Interviewer: The starting design is a nanobody: QVQLVETGGGLVQPGGSLRLSCTASGFTFGNYAMNWVRQAPGKGLEWLSGIDVEIGYTYYADSVKGRFTISRDNAKNTLYLQMNSLQPDDTAVYFCAKREKPNSFAFGDLGSLIWGQGTQVTVSS
Its target is a bacterial antibiotic biosynthesis monooxygenase: MDLIVVLTAKDTGNAAVLRELLATQATLSRKEPGCIRFEIFESQTAPGTFIVVERWQSQEALDVHRKAEAITTVYIPKILPLVERTLHVCTVLPGT

Predicted starting complex, target first:
């Protein structure tokens, strides 16, 4: 299960607090069973824009993640109020 | 032509419950985050709740958390709001609202929503 999440700060002045919150979310998420990849990139050209690259072993692992500590204590209460989010559920292109 | 038609409003006594429905047409309902917004008499718009395109993500303003429940039925193109423990200050016109972009969500943001016509909820003894 591959996900690309684009998070754009509503106020670019929140970029520093978002870096800290996203680092915490990544630390918690990588400890979860079935988390294969959880990496966060900050755009160098669009201030306050963060890109989260996720890979989960199965749909079951992703369903558990959506109820886990990273989501319930950090993402929903602290990150989501600060951003607009775009979600892409992805398939890896064959041969890449 | 996007259409959002809210139903289920009415008069209810304090402590009562109502369930609002919103029937959607003119777009692929399942691809969009949906929201409930209200406007009390003489007040501005208040974002109440949102439901994401992905399973399990629902969000609430603090003023309604624990009392209101948002849900959707993508097969019926219908959004719901279950409202419990209603109080007089919940009196408002309630709007179903569609996020403009597919696969996008913005907690508490009113700026990129397309609304229905609304349904009146009145909480009074």
């Amino acid at each position: 299960m591959d996900l690309i999440v684009v998070l754009t700060a509503k106020d670019t002045g929140n970029a520093a607090v978002l870096r800290e919150l996203l680092a915490t979310q990544a630390t918690l998420s990588r400890k979860e069973p079935g988390c294969i990849r959880f990496e966060i990139f900050e755009s160098q050209t669009a201030p306050g824009t963060f890109i989260v690259v996720e890979r989960w072993q199965s749909q079951e692992a992703l369903d558990v993640h959506r109820k886990a500590e990273a989501i319930t204590t950090v993402y929903i209460p602290k990150i989501l109020p600060l951003v607009e989010r775009t979600l892409h559920v992805c398939t890896v292109l064959p041969g890449t | 032509q996007v259409q959002l038609v809210e139903t289920g409003g009415g008069l209810v006594q304090p402590g009562g419950s109502l369930r609002l429905s919103c029937t959607a047409s003119g777009f692929t309902f399942g691809n969009y985050a949906m929201n409930w917004v209200r406007q009390a008499p003489g007040k501005g718009l208040e974002w109440l709740s949102g439901i994401d395109v992905e399973i399990g993500y629902t969000y609430y303003a603090d003023s309604v958390k624990g009392r209101f429940t948002i849900s959707r039925d993508n097969a019926k193109n219908t959004l719901y709001l279950q409202m419990n423990s209603l109080q007089p200050d919940d009196t408002a016109v309630y709007f179903c609202a569609k996020r403009e972009k597919p696969n996008s969500f913005a907690f508490g943001d009113l700026g990129s929503l397309i609304w229905g016509q609304g349904t009146q909820v009145t909480v009074s003894s």
How does the binder sit?

Designer: Every structure and outcome here is computed from modelled complexes, not measured. Numbering is sequential along each chain, with no antibody scheme.

In the binder's CDR2 loop, Asp52 and Glu54 form salt bridges with target Arg85 and Arg66, respectively. Binder Tyr57 rests on that Arg66, and Tyr59 on target Ile76 and Leu80. CDR3 follows the target strand from Glu84 to Leu87, and its Phe107 reaches target Lys10 and Pro81.

Interviewer: Hypothetically, would E54Q/N103R make this binder worse or better?

Designer: Worse, by prediction. Binder Glu54 gives up its charge pairing with target Arg66, and a long arginine replaces Asn103, whose backbone bonds to target Leu87. The variant has no reliable placement, and either substitution could be responsible.

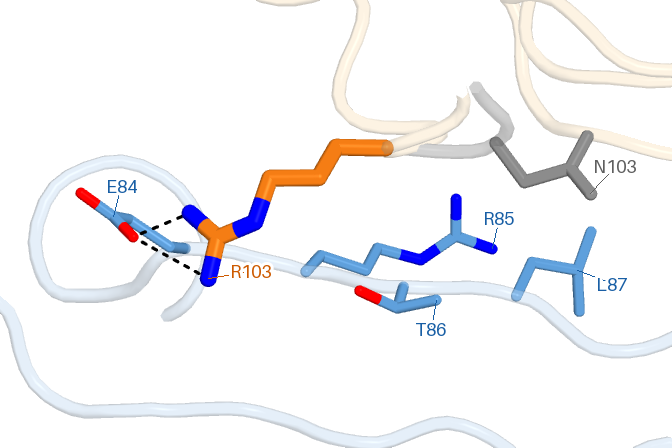
N103R near target Glu84, Arg85, Thr86 and Leu87, with the old side chain gray, the new one orange and target residues blue. Only one of the repeated predictions is pictured each time, with dashes for its possible hydrogen bonds; the text follows the consensus of the predictions, so the two can differ.

Interviewer: What would you expect from Y59V?

Designer: Expect weaker binding, likely. Binder Tyr59 lies against target Ile76 and Leu80. Valine is hydrophobic but may be too short to reach them, though its position is uncertain.

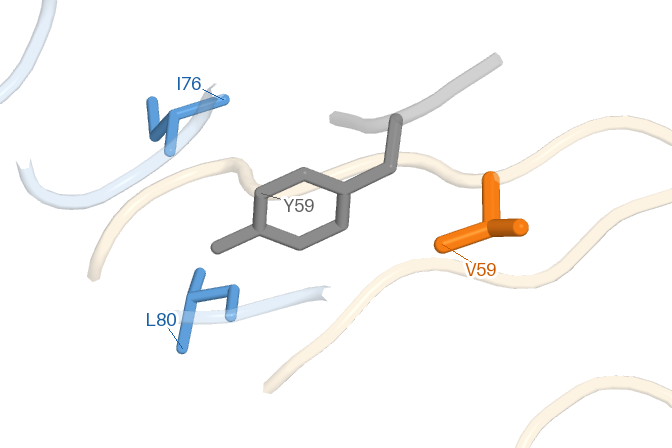
Y59V beside target Ile76 and Leu80.

Interviewer: Does D52N/Y59F help or hurt?

Designer: It hurts predicted binding, leaving no trustworthy pose. The binder keeps a ring for target Ile76 and Leu80, but loses both that ring's hydroxyl and the charge facing target Arg85. Either loss could matter.

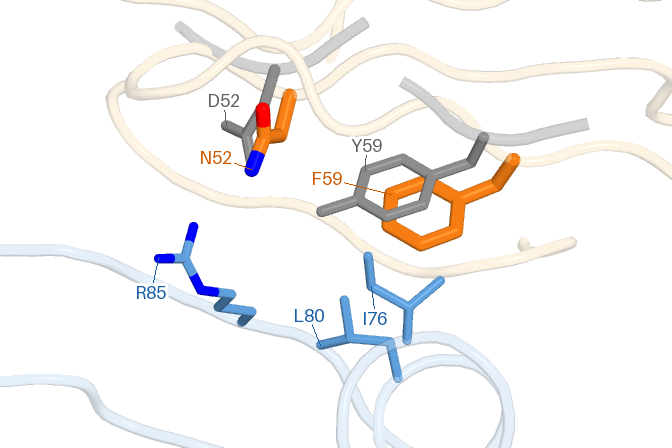
D52N/Y59F with target Ile76, Leu80 and Arg85.

Interviewer: Would D109R make binding worse or better?

Designer: Worse, in the model. Binder Asp109 only grazes target Lys10, but reversing its charge could introduce repulsion. There is no dependable complex to confirm that.

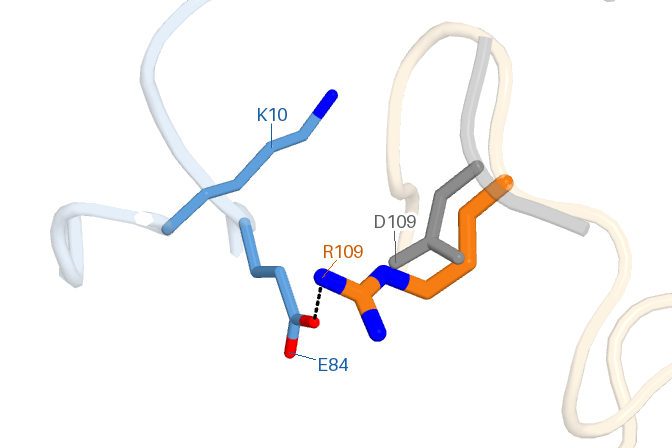
D109R near target Lys10 and Glu84.

Interviewer: What would you expect if F105D were applied?

Designer: Expect weaker binding, with no settled pose. Binder Phe105 pairs backbone to backbone with target Arg85. Aspartate could make the same bond, so that contact alone doesn't explain the result; perhaps the ring supports the loop.

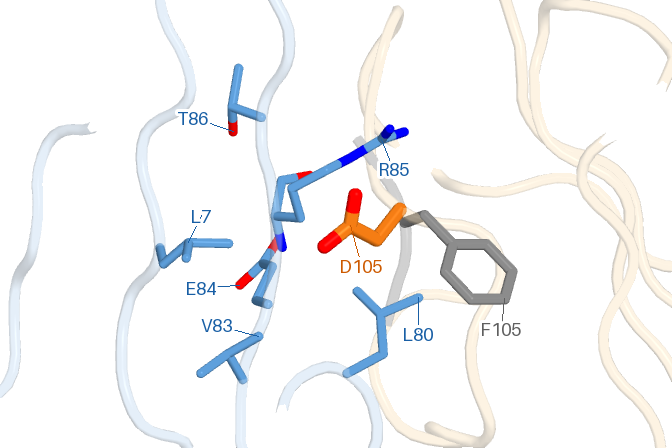
F105D overlaid on the earlier pose, with target Leu7, Leu80, Val83 and Arg85.

Interviewer: Does N103D/F107T help or hurt?

Designer: It is predicted to hurt. Binder Phe107 covers target Pro81, which a small threonine would probably do less well, while Asp103 adds charge where the binder's backbone meets target Leu87. The new contacts are unresolved, and the effects can't be separated.

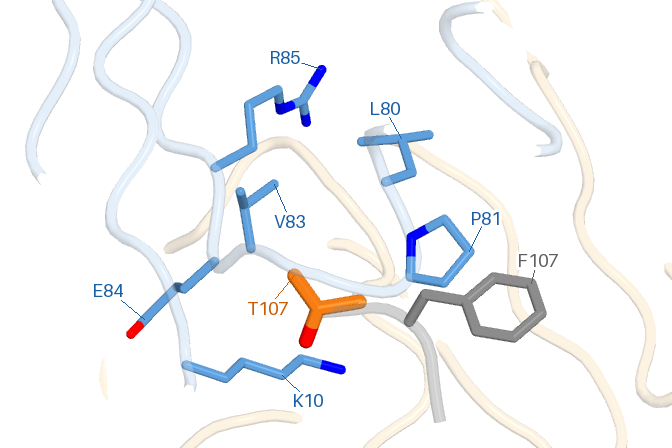
F107T overlaid on the earlier pose, with target Lys10, Leu80 and Pro81.

Interviewer: Would Y57H/Y59R make the binder worse or better?

Designer: Worse, as computed, and it cannot be placed reliably. The tyrosines contact target Arg66, Ile76 and Leu80. Histidine offers a smaller ring, and arginine may be unwelcome on a hydrophobic patch near the target's own arginines.

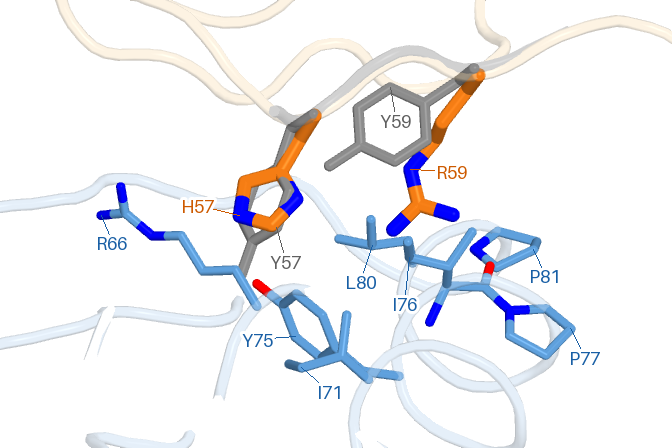
Y57H/Y59R overlaid on the earlier pose, with target Arg66, Ile76 and Leu80.

Interviewer: What would you expect from A106F/D109W?

Designer: Expect weaker binding, likely. Binder Ala106 sits against target Glu84, and Asp109 brushes target Lys10. Two bulky aromatics may suit this charged patch poorly, although no clear pose emerges.

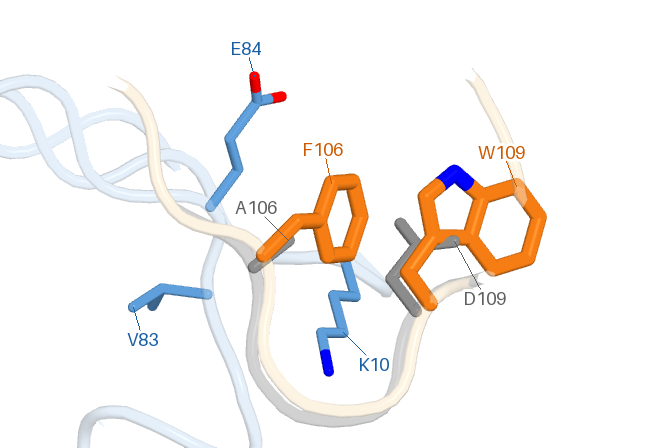
A106F/D109W with target Lys10, Val83 and Glu84.

Interviewer: Does D52Q help or hurt?

Designer: It hurts, the model says, and the fit becomes uncertain. Glutamine is longer and neutral, so it cannot keep the salt bridge to target Arg85. As a lone substitution, it suggests that binder Asp52's charge, length or both matter.

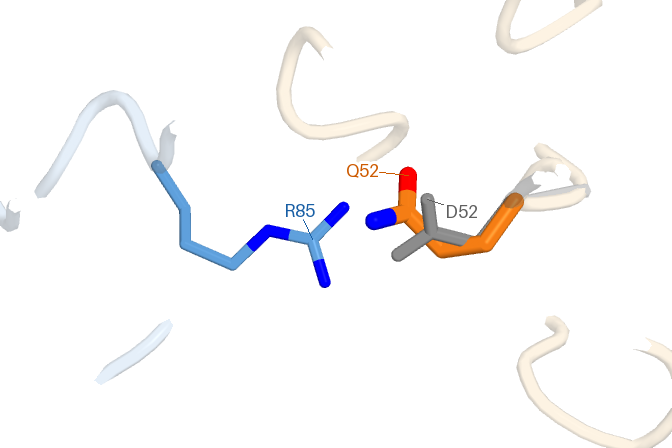
D52Q overlaid on the earlier pose, with target Arg85.

Interviewer: Hypothetically, would I55D make binding worse or better?

Designer: Neither, by prediction, so the start remains the running best. Binder Ile55 only skims target Arg66, and aspartate finds no lasting partner. Binder Glu54 also loses contact with target Leu87, apparently at little cost.

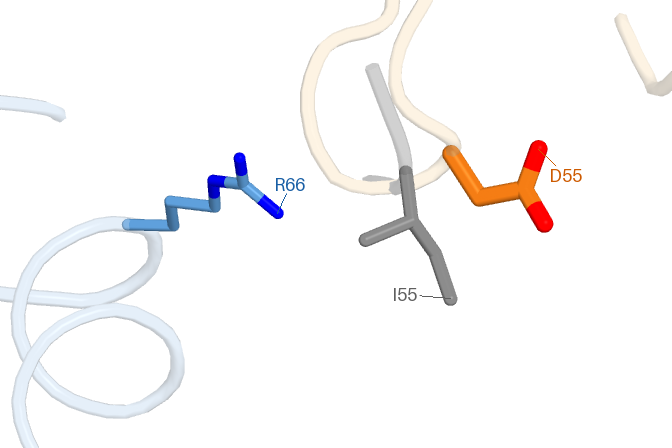
I55D near target Arg66.

Interviewer: What would you expect from I55L/N103G?

Designer: Expect weaker binding, without a convincing pose. Leucine reshapes a marginal contact with target Arg66, while glycine may loosen the binder backbone that pairs with target Leu87. This trial isolates neither.

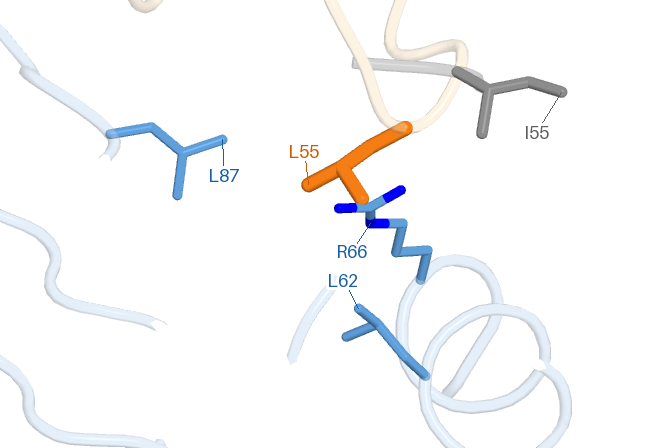
I55L overlaid on the earlier pose, with target Leu62, Arg66 and Leu87.

Interviewer: Does A106R help or hurt?

Designer: It helps predicted binding and becomes the running best. Alanine merely touches target Glu84; arginine keeps that contact and adds a salt bridge. Binder Asp109 also gains a bridge to target Lys10. Together these seem to outweigh binder Glu54 losing its packing and bridge with target Arg66.

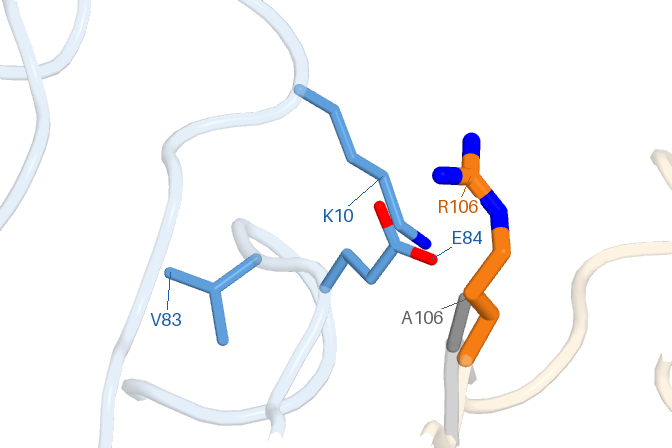
A106R with target Lys10, Val83 and Glu84.

Interviewer: Would I55L/F107Y make that design worse or better?

Designer: Far better, as modelled, and both carry forward. At binder position 55, isoleucine by now touches target Leu87, and leucine reaches Val89 too. Binder Tyr107 keeps phenylalanine's contacts with target Leu80 and Pro81 and adds Ile76, though the backbone bond to Lys10 goes.

Elsewhere, binder Tyr59 gains a hydrogen bond to target Arg85, and binder Lys101 a salt bridge to Glu84. Binder Asn103 trades its backbone pairing with target Leu87 for a backbone bond to Thr86. Wider hydrophobic coverage plausibly contributes, but neither substitution earns sole credit.

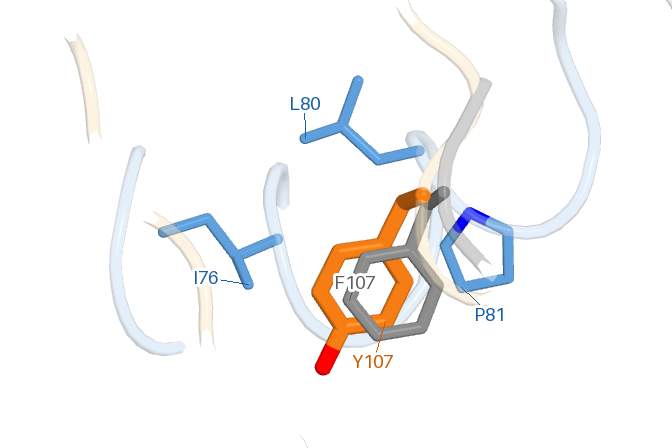
F107Y with target Ile76, Leu80 and Pro81.

Interviewer: What would you expect from L55D/S104D?

Designer: Expect far weaker binding than the running best, with no credible pose. Binder Leu55 covers target Leu87 and Val89, a poor setting for a charge. Binder Ser104 hydrogen-bonds to target Glu84, which would probably repel aspartate. Since the starting design tolerates Asp55, position 104 is suspect, but position 55 now has more to lose.

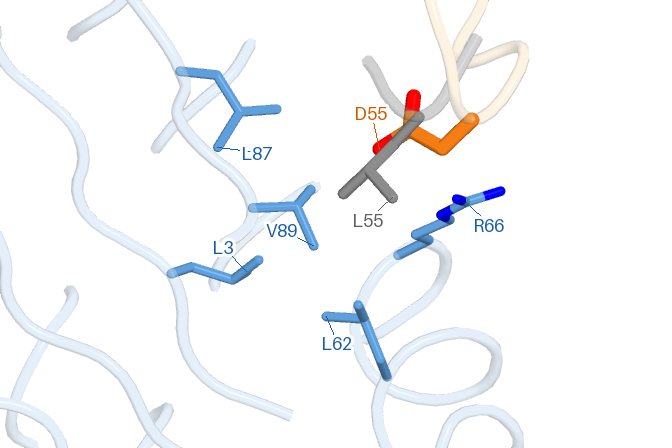
L55D overlaid on the earlier pose, with target Leu62, Arg66, Leu87 and Val89.

Interviewer: Does E54P/Y57F help or hurt?

Designer: It helps, by prediction, giving a new running best. Proline keeps glutamate's contact with target Leu87 but not Val89, and phenylalanine rests on target Arg66 as tyrosine does. Target Arg85 gains packing from binder Asp52 and a backbone hydrogen bond from Val53, while losing packing from Phe105. Proline may steady CDR2, though the two substitutions aren't tried separately.

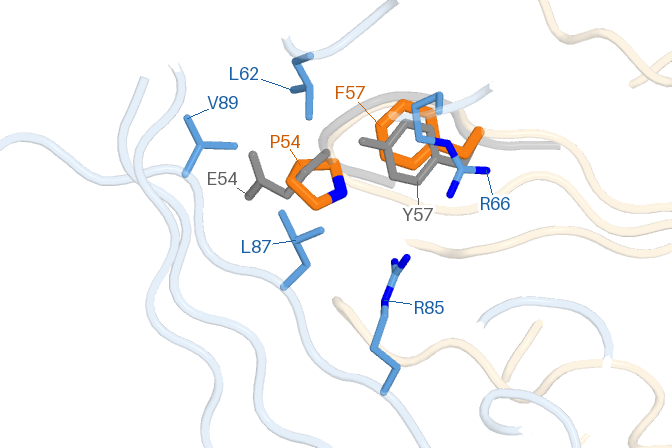
E54P/Y57F with target Arg66, Arg85, Leu87 and Val89.

Interviewer: Would D52E/Y107T make binding worse or better?

Designer: Far worse, in the prediction. Glutamate keeps binder Asp52's charge, but its extra length may spoil the fit with target Arg85. Threonine removes the ring spanning target Ile76, Leu80 and Pro81. With the pose unresolved, both explanations are tentative.

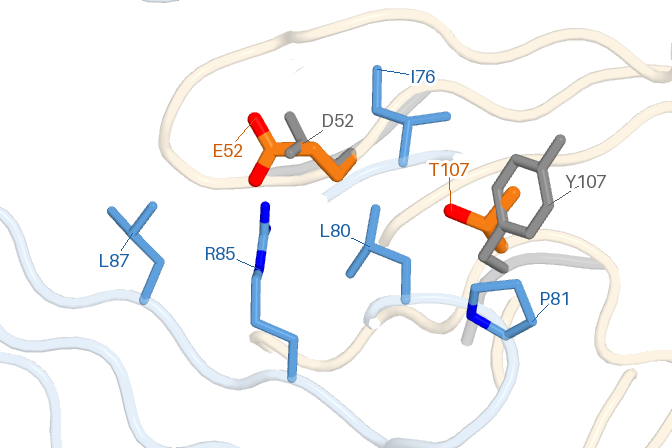
D52E/Y107T overlaid on the earlier pose, with target Ile76, Leu80, Pro81 and Arg85.

Interviewer: What would you expect from F57V/Y107F?

Designer: Expect weaker binding, likely. Binder Val57 still touches target Arg66. Binder Phe107 keeps target Leu80 and Pro81 and regains the backbone bond to Lys10, but loses Ile76. Binder Tyr59 also loses a hydrogen bond to target Arg66. These losses may outweigh relief from the like charges of binder Arg106 and target Lys10 moving apart.

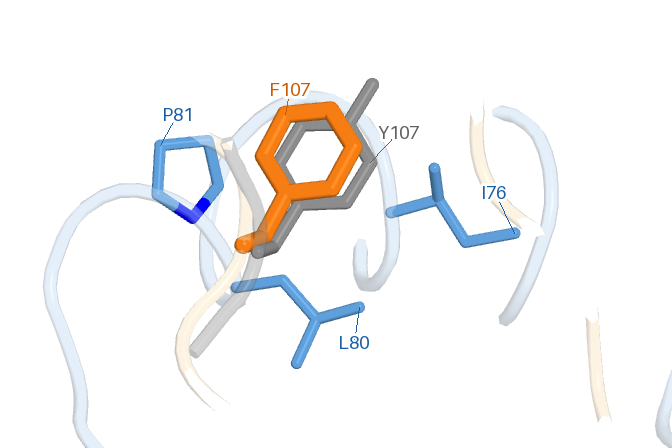
Y107F with target Ile76, Leu80 and Pro81.

Interviewer: Which design comes out best overall?

Designer: The one carrying E54P/I55L/Y57F/A106R/F107Y, which has a confidently modelled interface and is predicted to bind far better than the start: QVQLVETGGGLVQPGGSLRLSCTASGFTFGNYAMNWVRQAPGKGLEWLSGIDVPLGFTYYADSVKGRFTISRDNAKNTLYLQMNSLQPDDTAVYFCAKREKPNSFRYGDLGSLIWGQGTQVTVSS

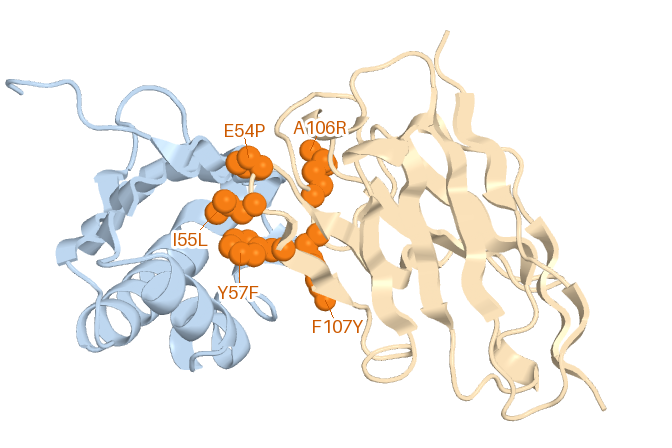
The whole final complex, with the target pale blue, the binder pale orange and side chains that differ from the start as orange spheres.

Interviewer: What does this target want from a binder?

Designer: The predictions favor matched charges flanked by hydrophobic packing. Binder Asp52 pairs with target Arg85, binder Lys101 and Arg106 with Glu84, and binder Asp109 with Lys10. Binder Asn103, Ser104 and Phe105 supply hydrogen bonds along the target strand.

Around those, they favor binder tyrosines at 59 and 107 over the target's Ile76, Leu80 and Pro81 patch, nonpolar Pro54 and Leu55 over target Leu87, and a phenyl ring at 57 against target Arg66. Several of these preferences rest on paired substitutions.

Single substitutions argue against glutamine at binder position 52, valine at 59, aspartate at 105 and arginine at 109. Less directly, the predictions discourage shrinking the binder's ring at 107, replacing its Asn103, or placing an acid beside target Glu84.